Side-chain chemistry at a nanobody interface with a cupredoxin-like domain

A surface made largely of charged and polar loops poses a chemical problem: its groups are already well served by water, and a binder must replace the interactions that it displaces. The site studied here, on an EfeO-type cupredoxin-like domain-containing protein from an unclassified Azospirillum, was of this kind, with a methionine and a proline lying among basic and acidic residues. The binder was a 117-residue nanobody. All structures were computer models, and all effects on binding were predicted from them rather than measured.

The target sequence was MLRFASGVLAVLAAGTVQAGETVVSIANYRYDRQTVVVKAGDTVEWRNDEKRTSHDITFMEGGAASERLMPGDAFRRTFAAPGRYPYVCEAHKERPEMKGEVVVEP

The starting nanobody was DVQLVESGGGVVQPGGSLRLSCVASGYTSSIDNAGWYRQAPGKEREKVAHILGDDDLDYADSAKGRFTISRDESKNTVYLQMNSLRPEDTAAYYCRANFDDTIKWYWGQGTLVTVSS

Folding the sequences together gives this model.
Amino acid sequence: MLRFASGVLAVLAAGTVQAGETVVSIANYRYDRQTVVVKAGDTVEWRNDEKRTSHDITFMEGGAASERLMPGDAFRRTFAAPGRYPYVCEAHKERPEMKGEVVVEP
Amino acid sequence: DVQLVESGGGVVQPGGSLRLSCVASGYTSSIDNAGWYRQAPGKEREKVAHILGDDDLDYADSAKGRFTISRDESKNTVYLQMNSLRPEDTAAYYCRANFDDTIKWYWGQGTLVTVSS
Repeated sequence: MLRFASGVLAVLAAGTVQAGETVVSIANYRYDRQTVVVKAGDTVEWRNDEKRTSHDITFMEGGAASERLMPGDAFRRTFAAPGRYPYVCEAHKERPEMKGEVVVEP
Repeated sequence: DVQLVESGGGVVQPGGSLRLSCVASGYTSSIDNAGWYRQAPGKEREKVAHILGDDDLDYADSAKGRFTISRDESKNTVYLQMNSLRPEDTAAYYCRANFDDTIKWYWGQGTLVTVSS
């Protein structure tokens, strides 16, 4: 109780809900997964692991876009609302692997 | 140690031109990826143009049609040709580059461009 009660109050309560974080690597002119499923409140990080090419993440709903990522750069976005968030790399949108989607579940 | 040195800045009237140079000093690997950035007083540093190893070329909207980035591999040098200069182009201009077989980026110390009538 004391040891196992202390934790409780800790409790604290409020159980803490930790937001998740998912990393998408960009290399060889592709996002390493084209569909990313996350929960509302989660963050996605896109990391440009190319050595000689820039990429971006431009969302189809408009207004949300990364800067052009140089080799070694990253872009992060936290998704609050459930839904589908398709995106492309504007620099390379003719390539089918340079398209993706974040699916946010409640 | 690798060092990038910018030159070619100066004072010019609106409508004028300048050519900036960025030289990698020493007996170092060749420049692999490079870009030009600028920082105006009171503003954040912004990319102006880049030229990457896979011939990935791009320009900021503010530079398109007026500026040209290029390189001369024999001199290990990157250039920014700036034409039709405007007062809004007044800034410190910085070269950023990396080299063969490294992911480390280096910054130059900057060269000042002032466009005023």

Residues were numbered sequentially along each chain, without an antibody scheme. Initially, the binder's CDR1 met the target's Lys51 and Arg52, CDR2 spanned target residues Arg52 to Ser54, Arg68 and Met70, and CDR3 reached Met70, Pro71 and Asp73. Each mutant was made in the binder from the running best, at first the starting design, and compared with it.

In the presence of Asp56→Glu in CDR2 and Arg96→Lys in CDR3, predicted binding was enhanced. Glu56 kept the aspartate's hydrogen bonds to the target's Ser54 and salt bridge to Arg68, and its longer side chain also reached Thr53 and His92. Lys96 made no steady contact, giving up the arginine's salt bridge to target Asp73. The added reach was a plausible benefit, although neither mutation was tested alone. Both entered the running best.

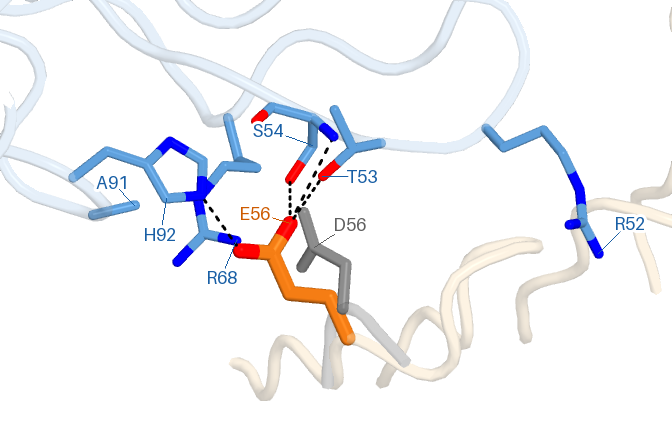
Asp56→Glu near target Thr53, Ser54, Arg68 and His92, with the old side chain in gray, the new one in orange and target residues in blue. Only one of the repeated predictions is pictured each time, with dashes for its possible hydrogen bonds; the text goes by what most predictions agree on, which may be fewer bonds.

Following Gly53→Pro in CDR2 and Asp100→Asn in CDR3, the target was predicted to be bound far worse, and the mutant was set aside. No reliable binding arrangement emerged. Gly53 had hydrogen-bonded to target Arg52 through its backbone, whereas Asp100 had only grazed target Lys51. Proline lacks an amide hydrogen and restricts the backbone, which made it the likelier, though unproven, cause.

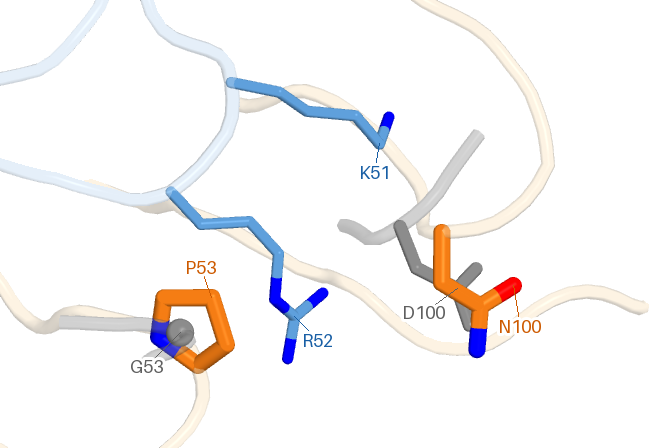
Gly53→Pro and Asp100→Asn beside target Lys51 and Arg52.

The Trp105→Gln mutation in CDR3 boosted predicted affinity. Tryptophan had rested on the target's Met70 and hydrogen-bonded to the backbone of Pro71. Glutamine kept that bond, lay against Gly72 and added a hydrogen bond to Asp73. Nearby, binder Lys96 now met target Met70 and Asp73, and binder Asn98 bonded to the Pro71 backbone. The smaller amide apparently allowed a fuller polar network, and it was carried forward.

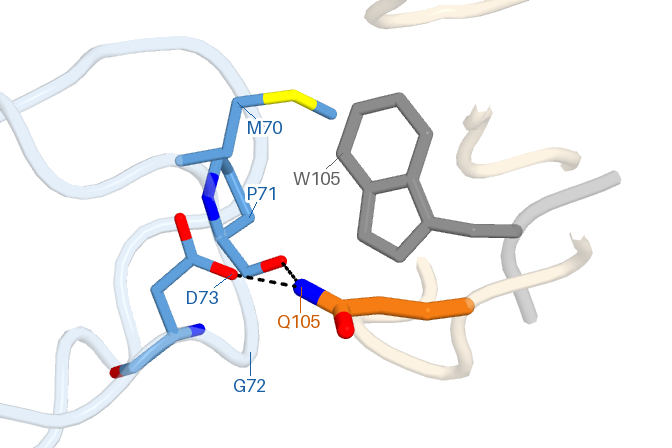
Trp105→Gln beside target Met70, Pro71, Gly72 and Asp73.

For Gln105→Arg, the predicted outcome was a large loss of affinity. Arginine formed a salt bridge with target Asp73, but its backbone partner changed from Pro71 to Gly72. Binder Lys96, Asn98 and Asp101 also lost contacts with target Met70, Pro71 and Arg52, respectively. Complementary charge seemingly could not repay the disturbance around it, and glutamine stayed.

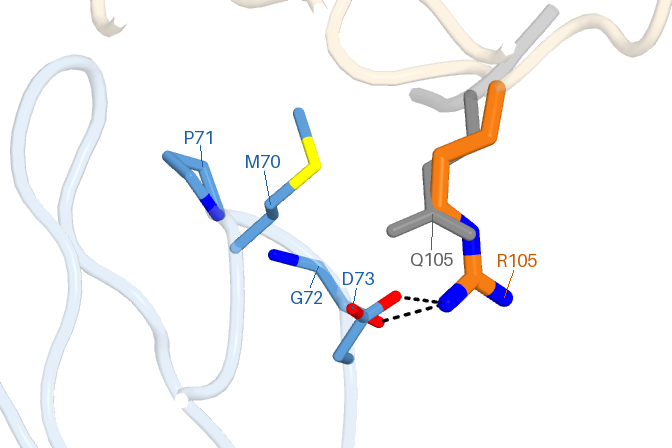
Gln105→Arg beside target Pro71, Gly72 and Asp73.

With Glu56→Leu and the CDR3 mutation Ile103→Tyr, computed binding was greatly diminished, and no dependable complex was obtained. Leucine could not supply the glutamate's hydrogen bonds to target Thr53 and His92, while tyrosine added bulk where isoleucine had fitted against target Lys51, Pro71 and Gly72. Either might have been responsible, and neither was kept.

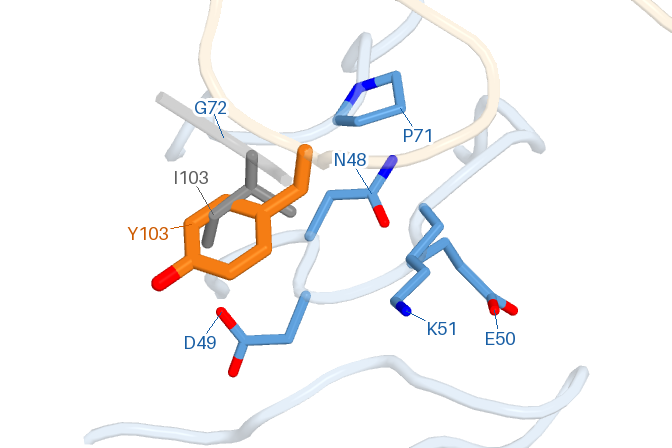
Ile103→Tyr among target Lys51, Pro71 and Gly72.

After Asp32→Glu in CDR1 and His50→Asp in CDR2, the target was expected to be bound worse, so the running best stood. Glu32 preserved the packing and salt bridge with target Arg52, and Asp50, like histidine, touched target Met70. Binder Asp101, however, lost its salt bridge to Arg52. That loss, or the cost of placing a carboxylate against methionine, may have explained the decline.

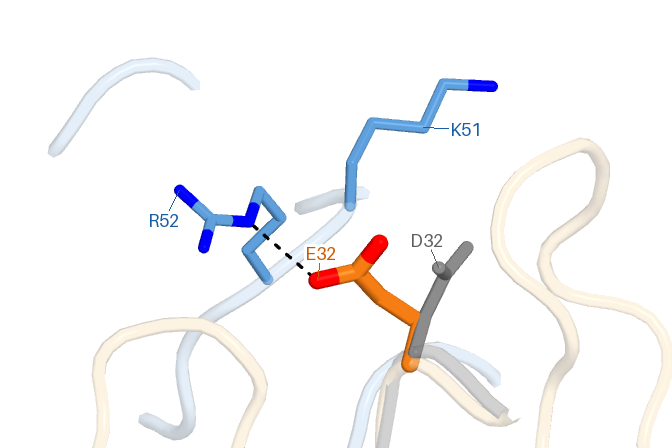
Asp32→Glu beside target Lys51 and Arg52.

The His50→Lys and Asp101→Ala mutations severely compromised predicted affinity and were discarded. The mutant could not be placed on the target with confidence. Lysine introduced a charge where histidine had touched target Met70, and alanine removed the CDR3 carboxylate that had paired with target Arg52. Their effects could not be separated.

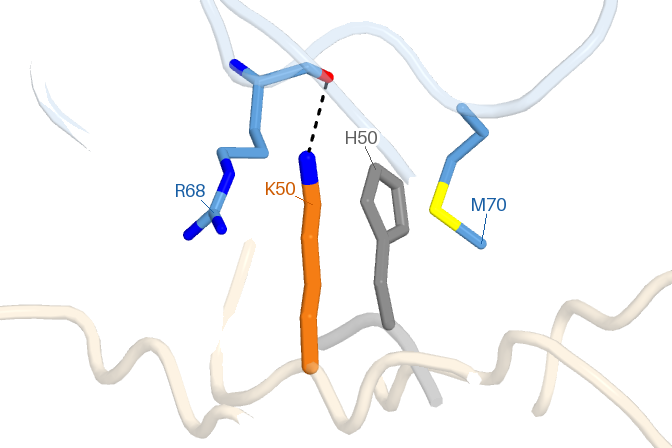
His50→Lys near target Arg68 and Met70.

For Leu52→Ile in CDR2, the prediction was essentially no change in affinity. Leucine had lain against the target's Thr53 and Ser54, whereas isoleucine met Arg52, Thr53 and Met70. Binder Gly53 and Asp54 lost their backbone hydrogen bonds to target Arg52, a loss that the new packing perhaps offset. Leucine was retained.

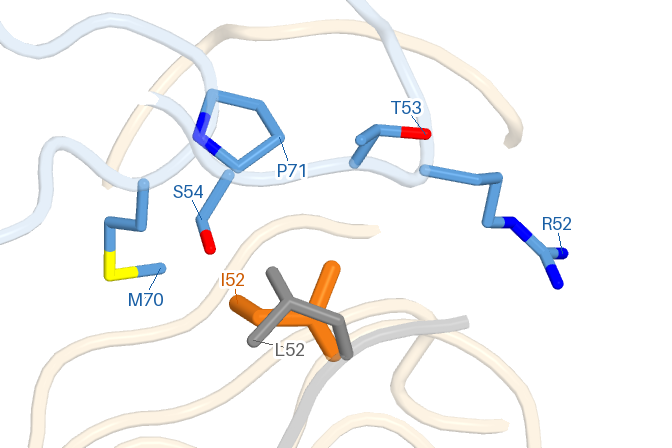
Leu52→Ile among target Arg52, Thr53, Ser54 and Met70.

In the presence of Glu56→Gln, modelled binding appeared unaffected. Glutamate had hydrogen-bonded to target Thr53 and His92, and glutamine did so to Thr53, Ser54 and Arg68. This suggested that hydrogen bonding at this length mattered more than negative charge. Glutamate remained in the running best.

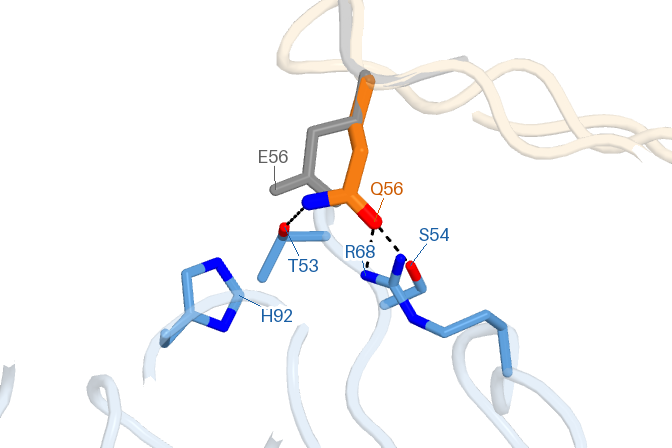
Glu56→Gln near target Thr53, Ser54, Arg68 and His92.

Following Gln105→Leu, the target was predicted to be bound worse. Leucine lay against target Gly72 and Asp73 but could not reproduce the amide's hydrogen bonds to Asp73 and the Pro71 backbone. Binder Gly53 and Asp54 also lost backbone bonds to target Arg52. Similar size was apparently insufficient without polarity, and the mutation was dropped.

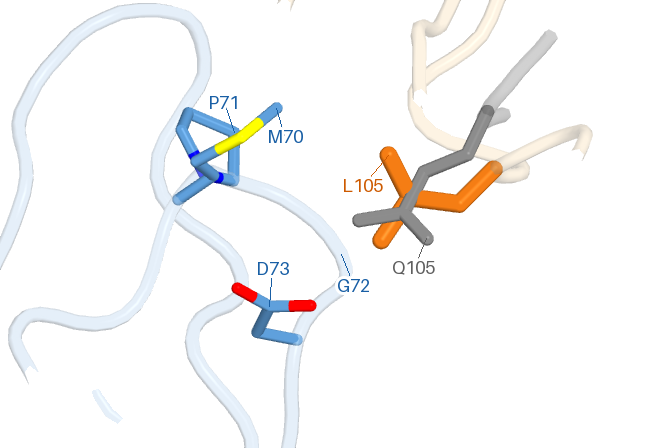
Gln105→Leu beside target Pro71, Gly72 and Asp73.

The CDR2 mutations Asp54→Glu and Asp58→Tyr raised computed affinity. Asp54 had contacted target Arg52 and Thr53, but Glu54 had no lasting partner. Tyr58 gave up a salt bridge with target Arg68 while still packing against it, as aromatic rings often do with arginine. The binder's framework Lys47 gained hydrogen bonds to target Glu67 and the Arg68 backbone, and binder Leu52 came against target Arg52. The gain could not be assigned to either mutation alone, and both were carried forward.

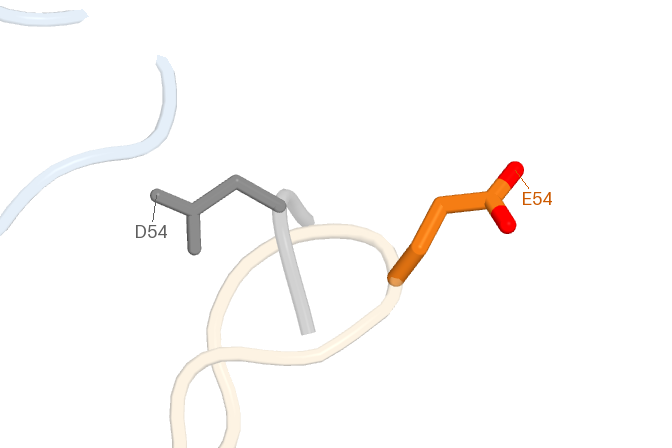
Asp54→Glu, with the old binder laid onto the new pose and no target residue close enough to be drawn.

For Gly53→Asn, the predicted affinity was about unchanged. By this stage the position only brushed target Arg52, with either residue. Binder Asp32 and Leu52 lost contact with Arg52, while binder Tyr37 and Glu56 gained hydrogen bonds to target Asp73 and Thr53, respectively. Glycine was thus not essential in this setting, though it was kept.

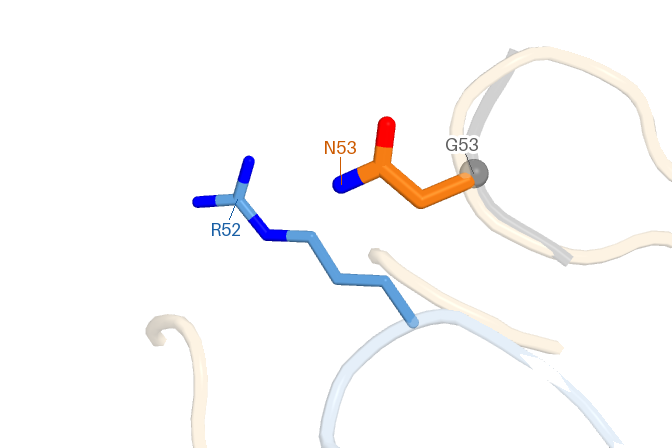
Gly53→Asn near target Arg52, with the old binder laid onto the new pose.

With Tyr58→Val, predicted binding was sharply diminished. Valine still touched target Arg68 and also met Met70, but the nanobody shifted on the target. Binder Lys47 exchanged its hydrogen bonds for salt bridges to target Glu67 and Asp73, and binder Lys96 left Met70. The small branched side chain probably could not hold the arrangement that the ring had supported, and tyrosine stayed.

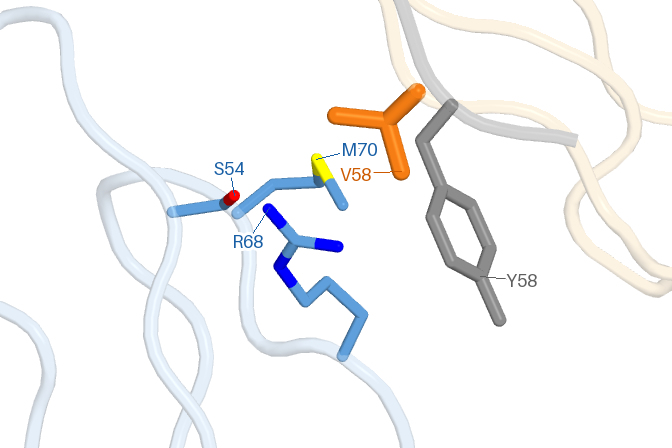
Tyr58→Val near target Ser54, Arg68 and Met70.

After Leu52→Phe and Tyr58→His, the target was expected to be bound far worse, and the modelling settled on no credible complex. Leu52 had nestled among target Arg52, Thr53, Ser54, Met70 and Pro71, where phenylalanine may have been too large. Histidine offered target Arg68 a smaller, more polar ring. The cause remained unresolved, and neither mutation was adopted.

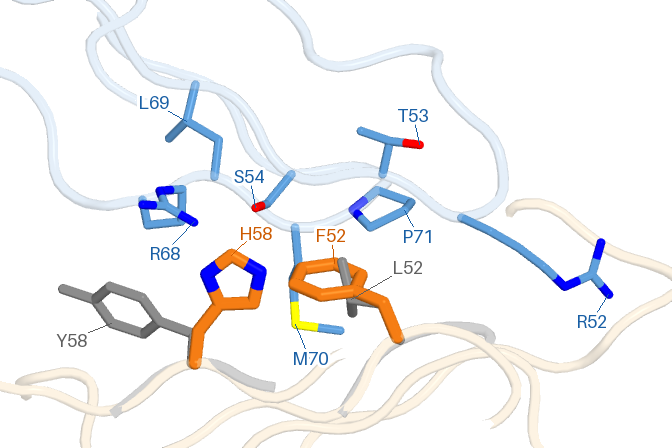
Leu52→Phe and Tyr58→His near target Arg52, Thr53, Arg68 and Met70, with the mutant laid onto the earlier design's pose.

The Asn33→Ala mutation in CDR1, combined with Asp101→Pro, greatly reduced predicted affinity. Asn33 had hydrogen-bonded to the backbone of target Lys51 and rested on Pro71, whereas alanine scarcely reached Met70. Pro101 kept a backbone hydrogen bond to Lys51 but lost the aspartate's salt bridges to Lys51 and Arg52. Both changes removed polar contacts from the same basic loop, a likely reason for the loss, and the mutant was abandoned.

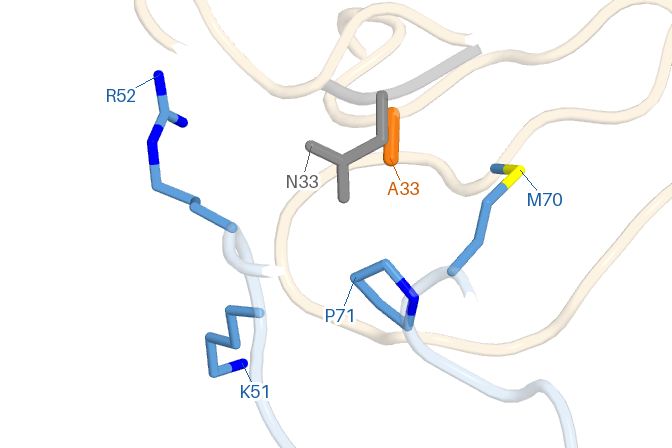
Asn33→Ala near target Lys51, Arg52, Met70 and Pro71.

For Glu56→Asp with Gln105→Trp, both returns to starting residues, the predicted outcome was a large loss of affinity. Asp56 maintained the bonds to target Ser54 and Arg68. Trp105 returned to target Met70 and gave up Gly72 and Asp73, while binder Leu52 and Lys96 lost their packing on Met70. Together with the earlier single mutation, this implicated tryptophan, without excluding a contribution from aspartate. The running best was unchanged.

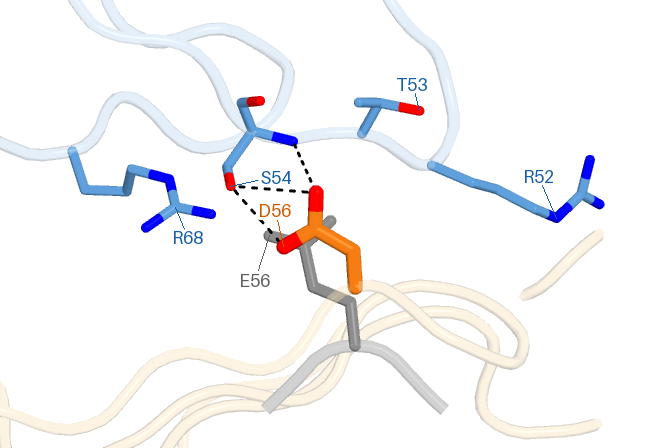
Glu56→Asp near target Thr53, Ser54 and Arg68.

In the presence of Tyr58→Trp, computed binding appeared much the same. Tryptophan lay against target Arg68 just as tyrosine had, suggesting that a broad aromatic face mattered more than the hydroxyl. Tyrosine was retained.

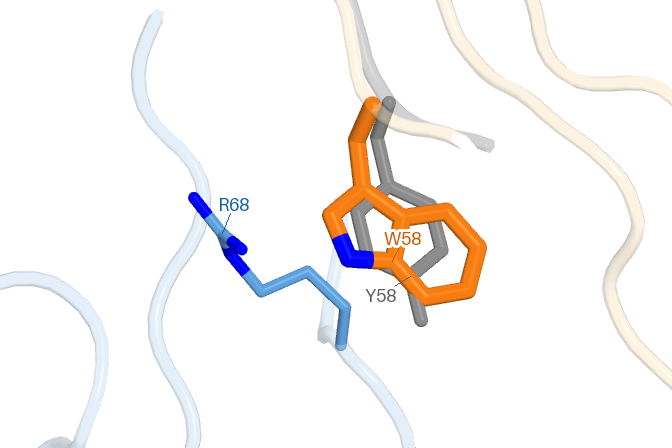
Tyr58→Trp beside target Arg68.

Following Ala34→Gly in CDR1, the target was predicted to be bound about as well as by the running best. Both residues made only glancing contact with target Met70, and binder His50 gained packing against target Arg68. The methyl group seemed to contribute little, and the mutation was not taken up.

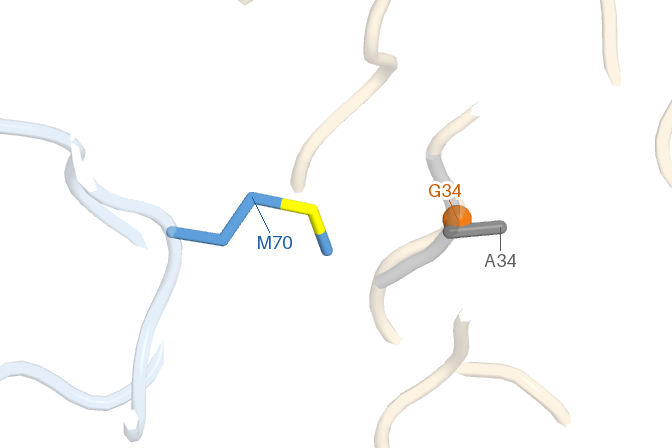
Ala34→Gly near target Met70.

The best design overall carried Asp54→Glu, Asp56→Glu, Asp58→Tyr, Arg96→Lys and Trp105→Gln. It was predicted to bind far better than the starting nanobody, with a confidently modelled interface.

Its sequence was DVQLVESGGGVVQPGGSLRLSCVASGYTSSIDNAGWYRQAPGKEREKVAHILGEDELYYADSAKGRFTISRDESKNTVYLQMNSLRPEDTAAYYCKANFDDTIKQYWGQGTLVTVSS

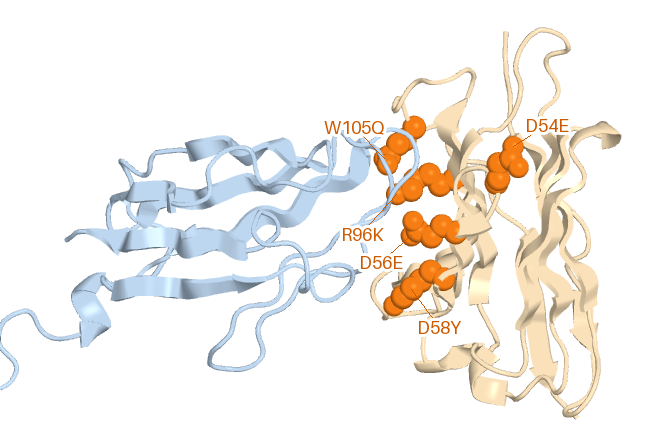
The final complex, with the target in pale blue, the binder in pale orange and the side chains that differ from the start as orange spheres.

Taken together, the predictions favored a binder that combined polar contacts with close packing. The target's Lys51 and Arg52 were met by carboxylates at binder positions 32 and 101 and an amide at 33, although these were mutated only in pairs with other changes. The target's stretch from Met70 to Asp73 favored Gln105, supported by binder Lys96, Asn98 and Ile103, with framework Tyr37 against Met70. Binder position 52 suited leucine or isoleucine, position 56 glutamate or glutamine beside target Ser54, and position 58 tyrosine or tryptophan against target Arg68, with framework Lys47 bonding nearby.

The predictions argued against arginine, leucine or tryptophan at binder position 105 and valine at 58. Less certainly, because the mutations came in pairs, they disfavored proline at 53, charge at 50, aromatic bulk at 52 or 103, leucine at 56, and removal of the polar groups at 33 and 101. A new salt bridge was no guarantee of better predicted binding, and the favored side chains were generally those that left room for their neighbours to reach the target.